The target is a phage head-tail adaptor: MDVAAMNVRIMFQKNEMVSDAIGNHENVWTDYYSCHATISDSQGKSSAETGAAGQTVAHPDISFTVRFCRKAKAVDTTGFRILWDGGIYDILKVDHLNNKKRALKFKCEKAGR

The starting binder is a nanobody, numbered sequentially along its chain: EVQLVESGGGVVQPGRSLRLSCAASGFPFKYFTMHWVRQAPGKGLEWIGNIAYGGTTNYNPSLKSLVTISRDDSTNTLYLQMNSLRAEDTAIYYCARRNENYYGGPGVEGLGYWGKGTLVTVSS

Predicted starting complex, target first:
Amino acid sequence: MDVAAMNVRIMFQKNEMVSDAIGNHENVWTDYYSCHATISDSQGKSSAETGAAGQTVAHPDISFTVRFCRKAKAVDTTGFRILWDGGIYDILKVDHLNNKKRALKFKCEKAGR
Amino acid sequence: EVQLVESGGGVVQPGRSLRLSCAASGFPFKYFTMHWVRQAPGKGLEWIGNIAYGGTTNYNPSLKSLVTISRDDSTNTLYLQMNSLRAEDTAIYYCARRNENYYGGPGVEGLGYWGKGTLVTVSS
């Protein structure tokens, strides 16, 4: 199966700092935007990354490509993460795909590995 | 198309162990959380556990000491090891994957791709 043909629903979560009544601050992840995404193994080359020096890949990548929109444009690599299929994915890079404002590609790695 | 095929079921004596397999095809297996579910005769579905991308497992607390889930991403194969089988473990055992329209959650909700199941009969 072609990985680029997989169309899935994801949830972007935003990290927010909230304060309690006595002034303590906590970081919480809140649901921000759910949409359809195309998943891809954009490199398909985890073996190539592991083969060059014997052990080079710590985090196999996965990419989520979504429709360009105001909510998706606001997503960055530090304040947001992606939920998909029971997994949490850290966003490593946002690719604007030649700045054509049609789609955004989020290169991710699975958290906790 | 997504295909899941279980194997390894059969008749076993109480106290024995059994390993079930699930062959997966039609999707990028290694990235998907895979689930085991069973259904005893006349009973509802019972979620056994799952194994996520990267190998993290979660188990139904009532079954945790009896089962081990593993995966081999090089062969697209999911495994269920069951130990110390009892008559109440008689069931059809299914492997499953979540539907594309669900992004998370434990249990059987949103499992949209199922194998045909493999019957395990523990005969006392």
């Amino acid at each position: 199966m072609d990985v680029a043909a997989m169309n899935v629903r994801i949830m972007f979560q935003k990290n927010e700092m909230v304060s309690d009544a006595i002034g303590n601050h906590e970081n919480v992840w809140t649901d921000y935007y759910s949409c359809h995404a195309t998943i891809s193994d954009s490199q398909g080359k985890s073996s190539a990354e592991t083969g060059a020096a014997g052990q080079t890949v710590a985090h196999p990548d996965i990419s989520f490509t979504v429709r360009f929109c105001r909510k998706a444009k606001a997503v960055d690599t530090t304040g947001f993460r992606i939920l998909w299929d029971g997994g949490i994915y850290d966003i490593l890079k946002v690719d604007h795909l030649n700045n054509k404002k049609r789609a955004l590609k989020f290169k991710c790695e699975k958290a906790g590995r | 198309e997504v295909q899941l095929v279980e194997s390894g079921g059969g008749v076993v004596q109480p106290g024995r162990s059994l390993r079930l397999s699930c062959a997966a095809s039609g999707f990028p297996f290694k990235y998907f959380t895979m689930h085991w579910v069973r259904q005893a005769p006349g009973k509802g579905l019972e979620w056994i556990g799952n194994i996520a991308y990267g190998g993290t497992t979660n188990y139904n607390p009532s079954l945790k000491s009896l089962v081990t889930i593993s995966r081999d991403d090089s062969t697209n194969t999911l495994y269920l090891q069951m130990n110390s089988l009892r008559a109440e473990d008689t069931a059809i055992y299914y492997c499953a994957r979540r539907n594309e329209n669900y992004y998370g959650g434990p249990g059987v909700e949103g499992l949209g791709y199922w194998g045909k199941g493999t019957l395990v009969t523990v005969s006392s």

Nothing here is measured in a lab: all structures and outcomes are computed predictions.

Would you expect Pro28Leu + Tyr31Phe to loosen this binder's hold on the target? Yes, the predicted hold loosens, so the starting binder remains the working design. In its CDR1 loop, Pro28 rests on target Val3 and Met6, while Tyr31 lies against target Asp41, Ile62 and Trp84 and hydrogen-bonds to the aspartate. Leucine frees the backbone and phenylalanine lacks the hydroxyl, but the variant cannot be placed reliably, leaving the cause open.

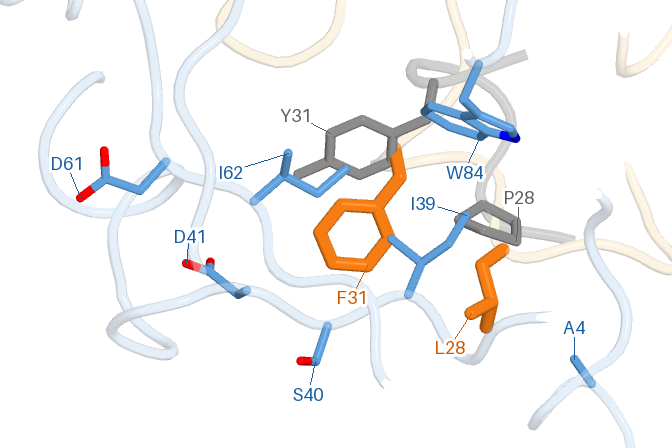
Tyr31Phe + Pro28Leu near target Ala4, Asp41 and Trp84, with old side chains gray, new ones orange and target residues blue. These views use one predicted model apiece and draw its polar contacts as dashes; a bond that most other predictions lack is treated as absent in the text.

Can you tell me what Pro28Leu + Gly54Trp + Gly104Tyr does to predicted affinity? It lowers it, and no clear binding position emerges. Gly54 in CDR2 has no lasting contact, and Gly104 in CDR3 only grazes target Asp85 and Gly86. Large rings may crowd these loops, though losing the binder's proline could also matter.

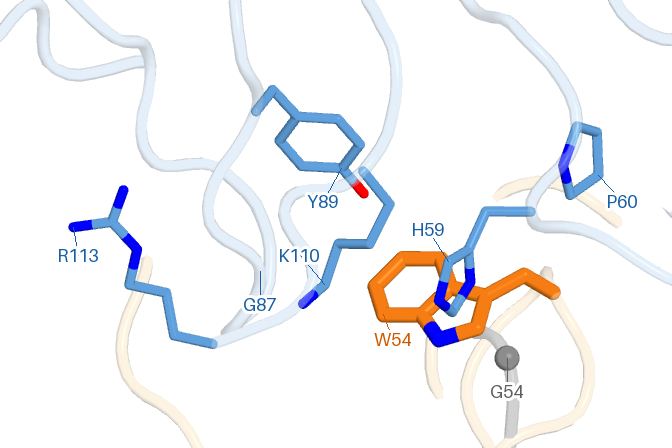
Gly54Trp with target Pro60, Tyr89 and Lys110.

Is modelled binding diminished in the Ala52Gly + Gly55Ser + Tyr103Phe variant? Yes, it is diminished. Tyr103 in CDR3 covers target Arg9, Ile10, Met11 and Leu83, whereas the two CDR2 residues contribute little contact. Altering the tyrosine is a plausible cause, but the variant's own contacts are too uncertain to tell.

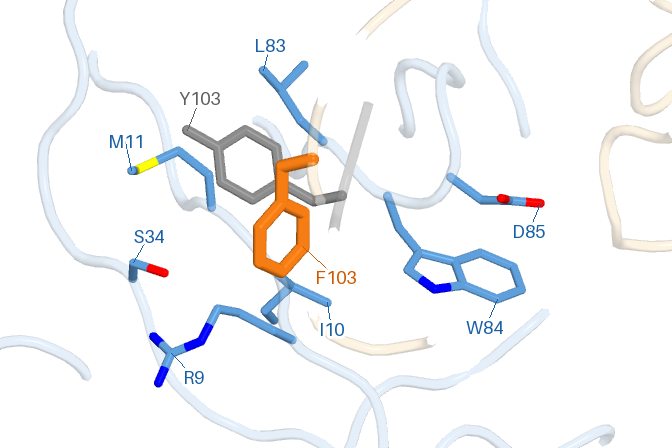
Tyr103Phe overlaid on the working design's pose, beside target Arg9, Met11 and Leu83.

Does Tyr31Phe + Tyr53Leu + Asn101Asp make this binder stickier in the prediction? Yes, far stickier, and this becomes the working design. Binder Phe31 gives up the hydrogen bond but keeps its neighbours and adds target Ile39 and Ser40. In CDR2, position 53 moves from target Tyr89 and Lys110 to Pro60 and Ile62. Both new side chains plausibly suit the nonpolar surface around target Ile62. Asp101 in CDR3, like the asparagine, only brushes target Arg9 and His36. Binder Ala52 and Arg98 also settle against target Lys110 and Asp85, respectively. No single change can take the credit.

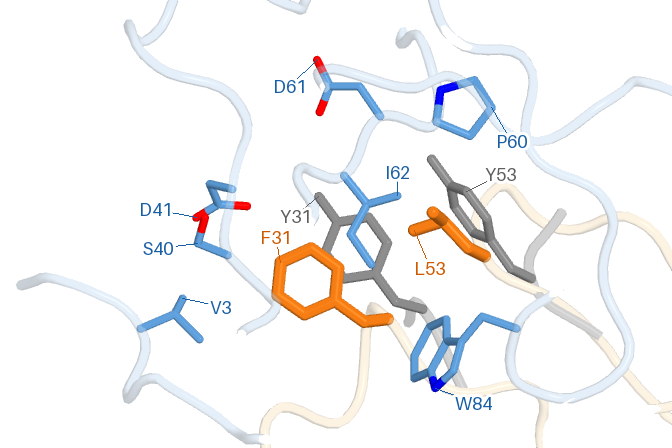
Tyr31Phe + Tyr53Leu with target Ser40, Asp41, Pro60 and Ile62.

Would you expect Pro28Leu + Phe31Ile + Ala52Asp to loosen the hold? Yes, the modelled hold loosens greatly, with no dependable placement. Branched isoleucine may fail to cover the surface beneath the binder's Phe31 ring. Aspartate at 52 could in principle pair with target Lys110, but nothing shows that it does.

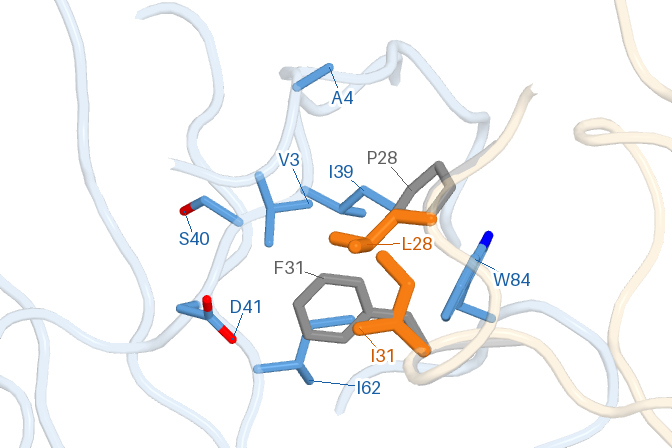
Phe31Ile + Pro28Leu overlaid on the working design's pose, near target Val3, Ile39 and Ile62.

What does Phe31Arg + Thr56Ile do to computed affinity? It lowers it sharply, leaving the complex uncertain. Arginine would bring charge to target Ile39, Ile62 and Trp84, probably a poor match. However, the CDR2 change also removes a polar side chain lying against target Arg113.

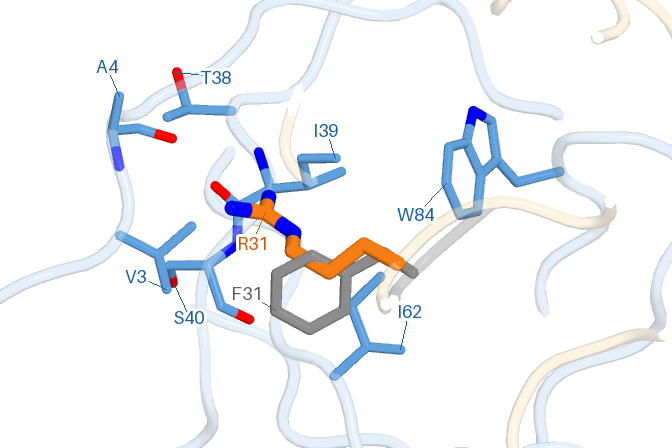
Phe31Arg superimposed on the working design's pose, near target Ile39, Ile62 and Trp84.

Is predicted binding diminished in the Phe31Tyr + Tyr103Phe variant? Yes, greatly. Binder Tyr31 hydrogen-bonds to the backbone of target Asp41 but loses the packing against that residue and Ser40. Binder Phe103 keeps target Arg9, Ile10 and Met11 but loses Leu83. The new bond apparently does not repay the lost packing.

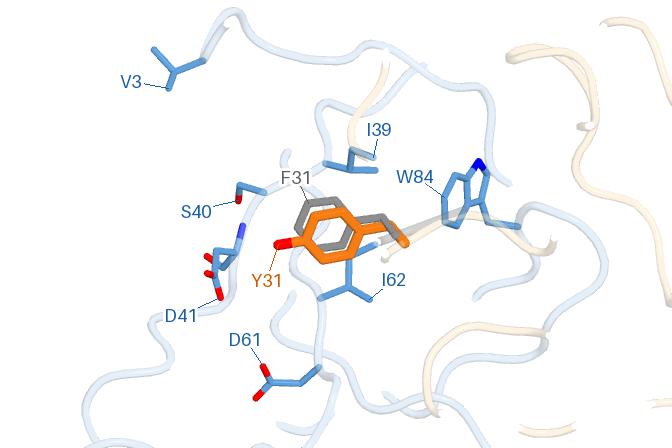
Phe31Tyr with target Ile39, Ser40, Asp41 and Ile62.

Does Asp101Gly + Tyr103Val make the modelled binder stickier? No, far less sticky, and it finds no convincing position. Valine may be too short to span the target strand from Arg9 to Met11 as the tyrosine does, and glycine may slacken CDR3.

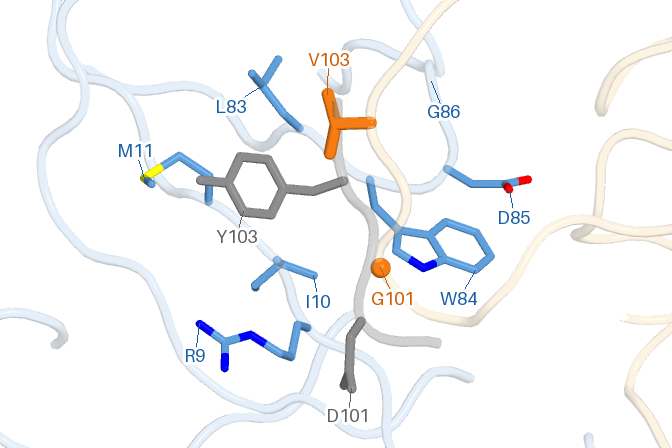
Tyr103Val + Asp101Gly with target Arg9, Ile10, Met11 and Leu83.

Would you expect Phe32Tyr + Gly105Arg to loosen the hold? Yes, the predicted hold is much looser. Phe32 in CDR1 sits among target Met6, Ile39 and Trp84, where a hydroxyl may be costly to bury. Gly105 in CDR3 skims target Gly86 and may leave little room for arginine. Without a trustworthy structure, both explanations are tentative.

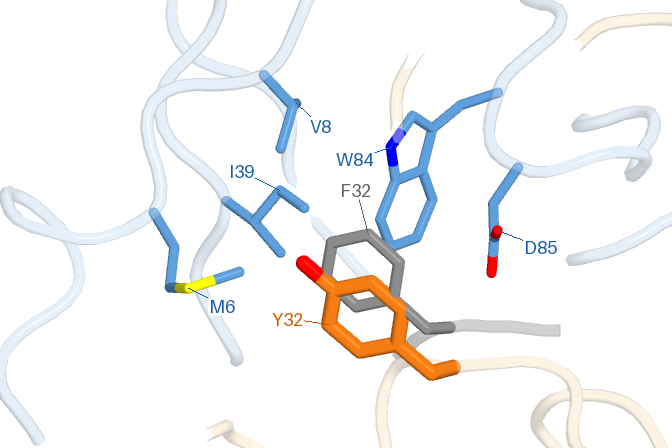
Phe32Tyr with target Met6, Ile39 and Trp84.

Can you tell me what Arg97Ile + Tyr103Trp does to predicted affinity? It lowers it. At the base of CDR3, position 97 loses a faint touch on target Met6, while binder Trp103 meets the same target residues as the tyrosine. These contacts do not explain the decline.

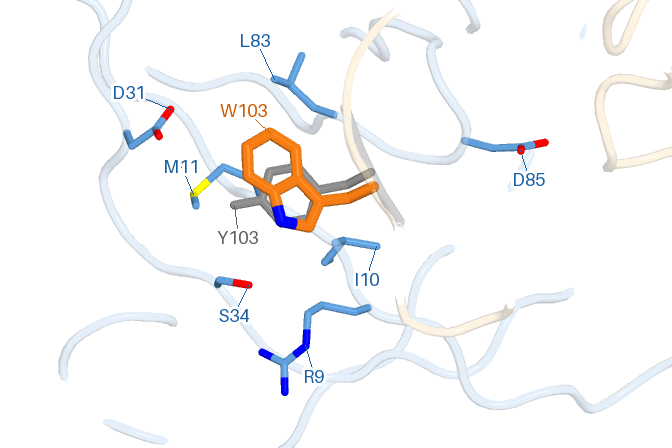
Tyr103Trp with target Arg9, Ile10, Met11 and Leu83.

Is computed binding diminished in the Phe31Tyr + Phe32Tyr + Asp101Gly variant? Yes, severely, and the new contacts are unresolved. Both CDR1 rings gain hydroxyls where the phenylalanines meet target Ile39 and Trp84. That patch may disfavor added polarity, although the CDR3 glycine could contribute.

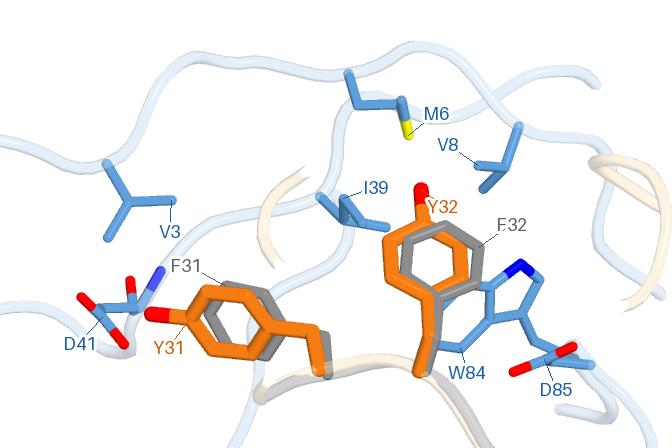
Phe31Tyr + Phe32Tyr overlaid on the working design's pose, near target Met6, Ile39 and Trp84.

Does Phe31Tyr + Leu53Tyr + Tyr103Phe make the binder stickier in the prediction? No, much less sticky. Phe31Tyr + Tyr103Phe alone still gives a defined complex, which disappears when Leu53Tyr joins them. This suggests that leucine against target Pro60 and Ile62 helps seat the binder.

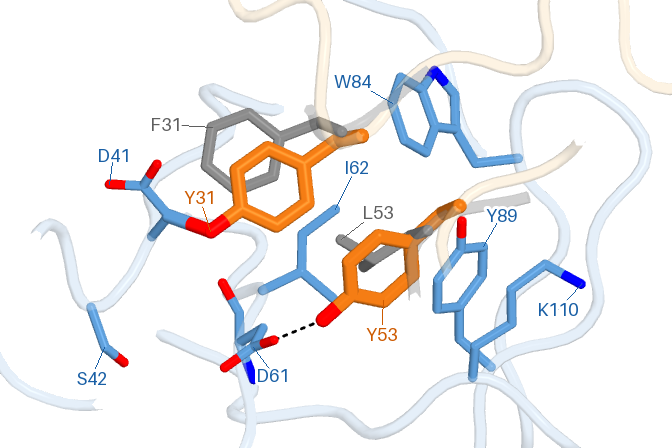
Phe31Tyr + Leu53Tyr with target Asp41, Ile62, Tyr89 and Lys110.

Would you expect Pro28Leu + Phe31Tyr to loosen the hold? Yes, the computed hold loosens. Binder Leu28 keeps target Val3 and Met6 and reaches Ile39. Binder Tyr31 hydrogen-bonds to target Asp41 but leaves Ile39 and Ser40. Phenylalanine's broader packing may be worth more than that bond, or the loop may miss proline's stiffness.

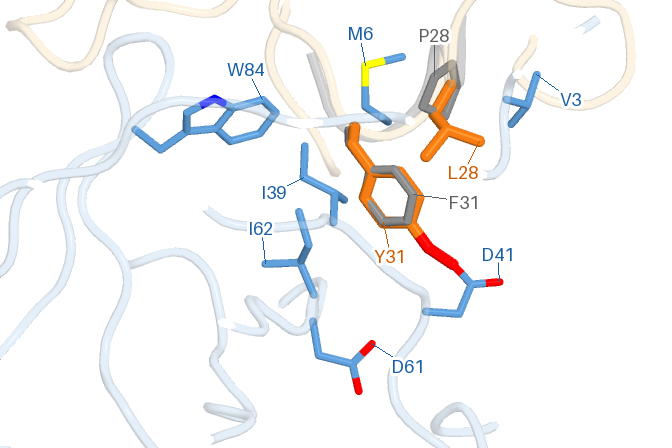
Phe31Tyr + Pro28Leu with target Val3, Met6, Ile39 and Asp41.

What does Pro28Leu + Phe31Tyr + Tyr103Phe do to modelled affinity? It lowers it steeply, with no reliable complex. Only Tyr103Phe separates this variant from the previous one, so that change appears harmful in this setting, perhaps through the loss of contact with target Leu83 seen earlier.

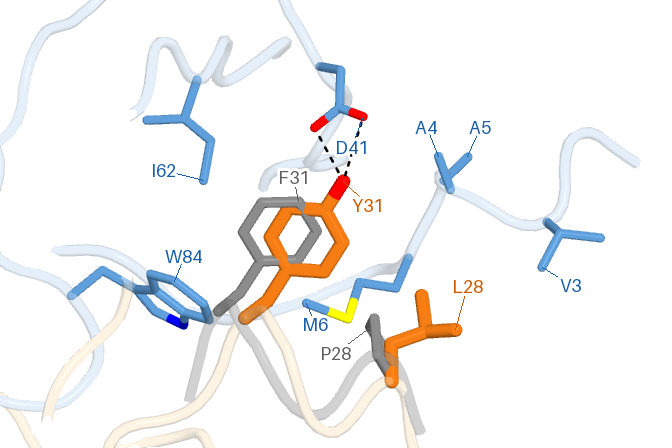
Phe31Tyr + Pro28Leu with target Val3, Met6, Asp41 and Trp84.

Is predicted binding diminished in the Phe32Leu + Tyr103Leu variant? No, it is enhanced, and this becomes the working design. Binder Leu32 keeps target Met6 and Trp84 but not Ile39, and binder Leu103 keeps target Arg9, Ile10 and Met11 but not Leu83. Binder Asp101 now hydrogen-bonds to target His36. Meanwhile, binder Phe31 and Arg98 part from target Trp84 and Asp85, respectively, and binder Gly104 loses a backbone hydrogen bond to target Gly86. The contacts alone hardly explain the gain; perhaps the smaller, still nonpolar leucines let the loops settle more comfortably.

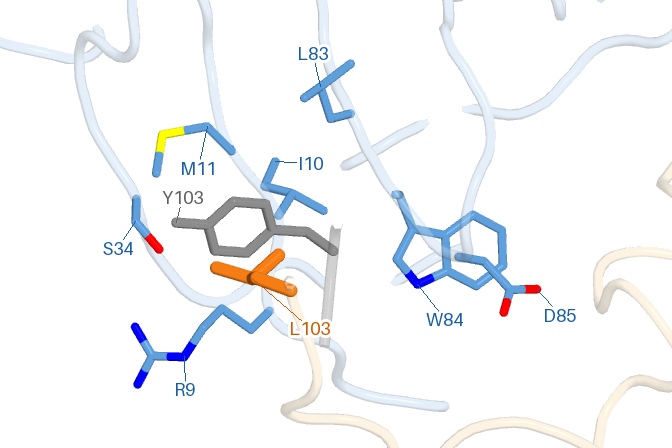
Tyr103Leu with target Arg9, Ile10, Met11 and Leu83.

Does Phe31Tyr + Glu100Gly make the modelled binder stickier? No, far less sticky, and its placement becomes uncertain. Glu100 in CDR3 lies against target Met6 and Val8 and pairs backbone to backbone with target Arg9. Glycine removes the side chain and may destabilize that pairing, though Phe31Tyr could share the blame.

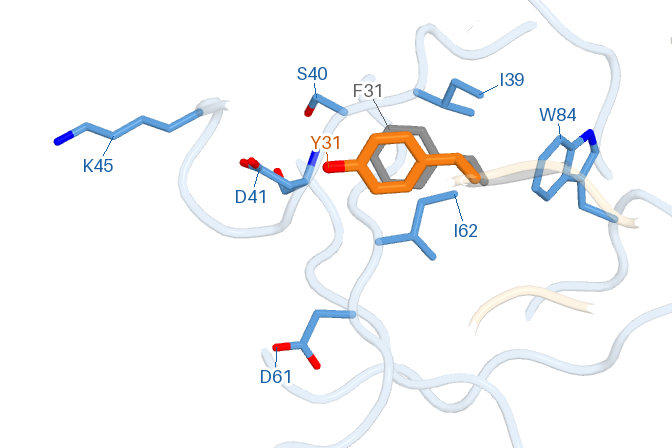
Phe31Tyr superimposed on the working design's pose, near target Ile39, Asp41 and Ile62.

The best design overall carries Tyr31Phe + Phe32Leu + Tyr53Leu + Asn101Asp + Tyr103Leu. It is predicted to bind far better than the start, with moderate confidence in its interface. Its sequence is: EVQLVESGGGVVQPGRSLRLSCAASGFPFKFLTMHWVRQAPGKGLEWIGNIALGGTTNYNPSLKSLVTISRDDSTNTLYLQMNSLRAEDTAIYYCARRNEDYLGGPGVEGLGYWGKGTLVTVSS

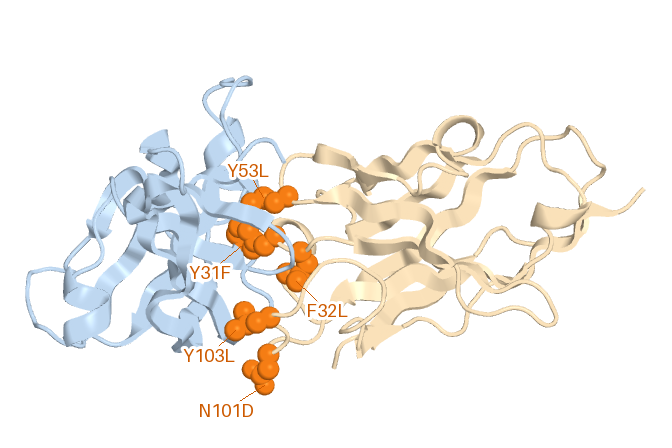
The final complex, with the target pale blue, the binder pale orange and side chains that differ from the start as orange spheres.

The predictions favor a binder that lays nonpolar side chains across this target's strands. In CDR1, that means phenylalanine at 31 against target Ile39, Ser40, Asp41 and Ile62, leucine at 32 against target Met6 and Trp84, and proline at 28 beside target Met6. In CDR2, they favor leucine at 53 on target Pro60 and Ile62, with a small alanine at 52 beside target Lys110. In CDR3, they favor leucine at 103 along target Arg9 to Met11. Hydrogen bonds complete the interface, linking binder Thr33, the Glu100 backbone and Asp101 to target Asp85, Arg9 and His36, respectively.

Because every variant combines changes, preferences at single positions remain inferences. With that caution, the predictions argue against tyrosine at binder positions 31, 32 and 53, arginine or isoleucine at 31, leucine at 28, and valine, phenylalanine or tryptophan at 103. They also discourage putting glycine at 100 or 101 and replacing the loops' existing glycines with bulky side chains.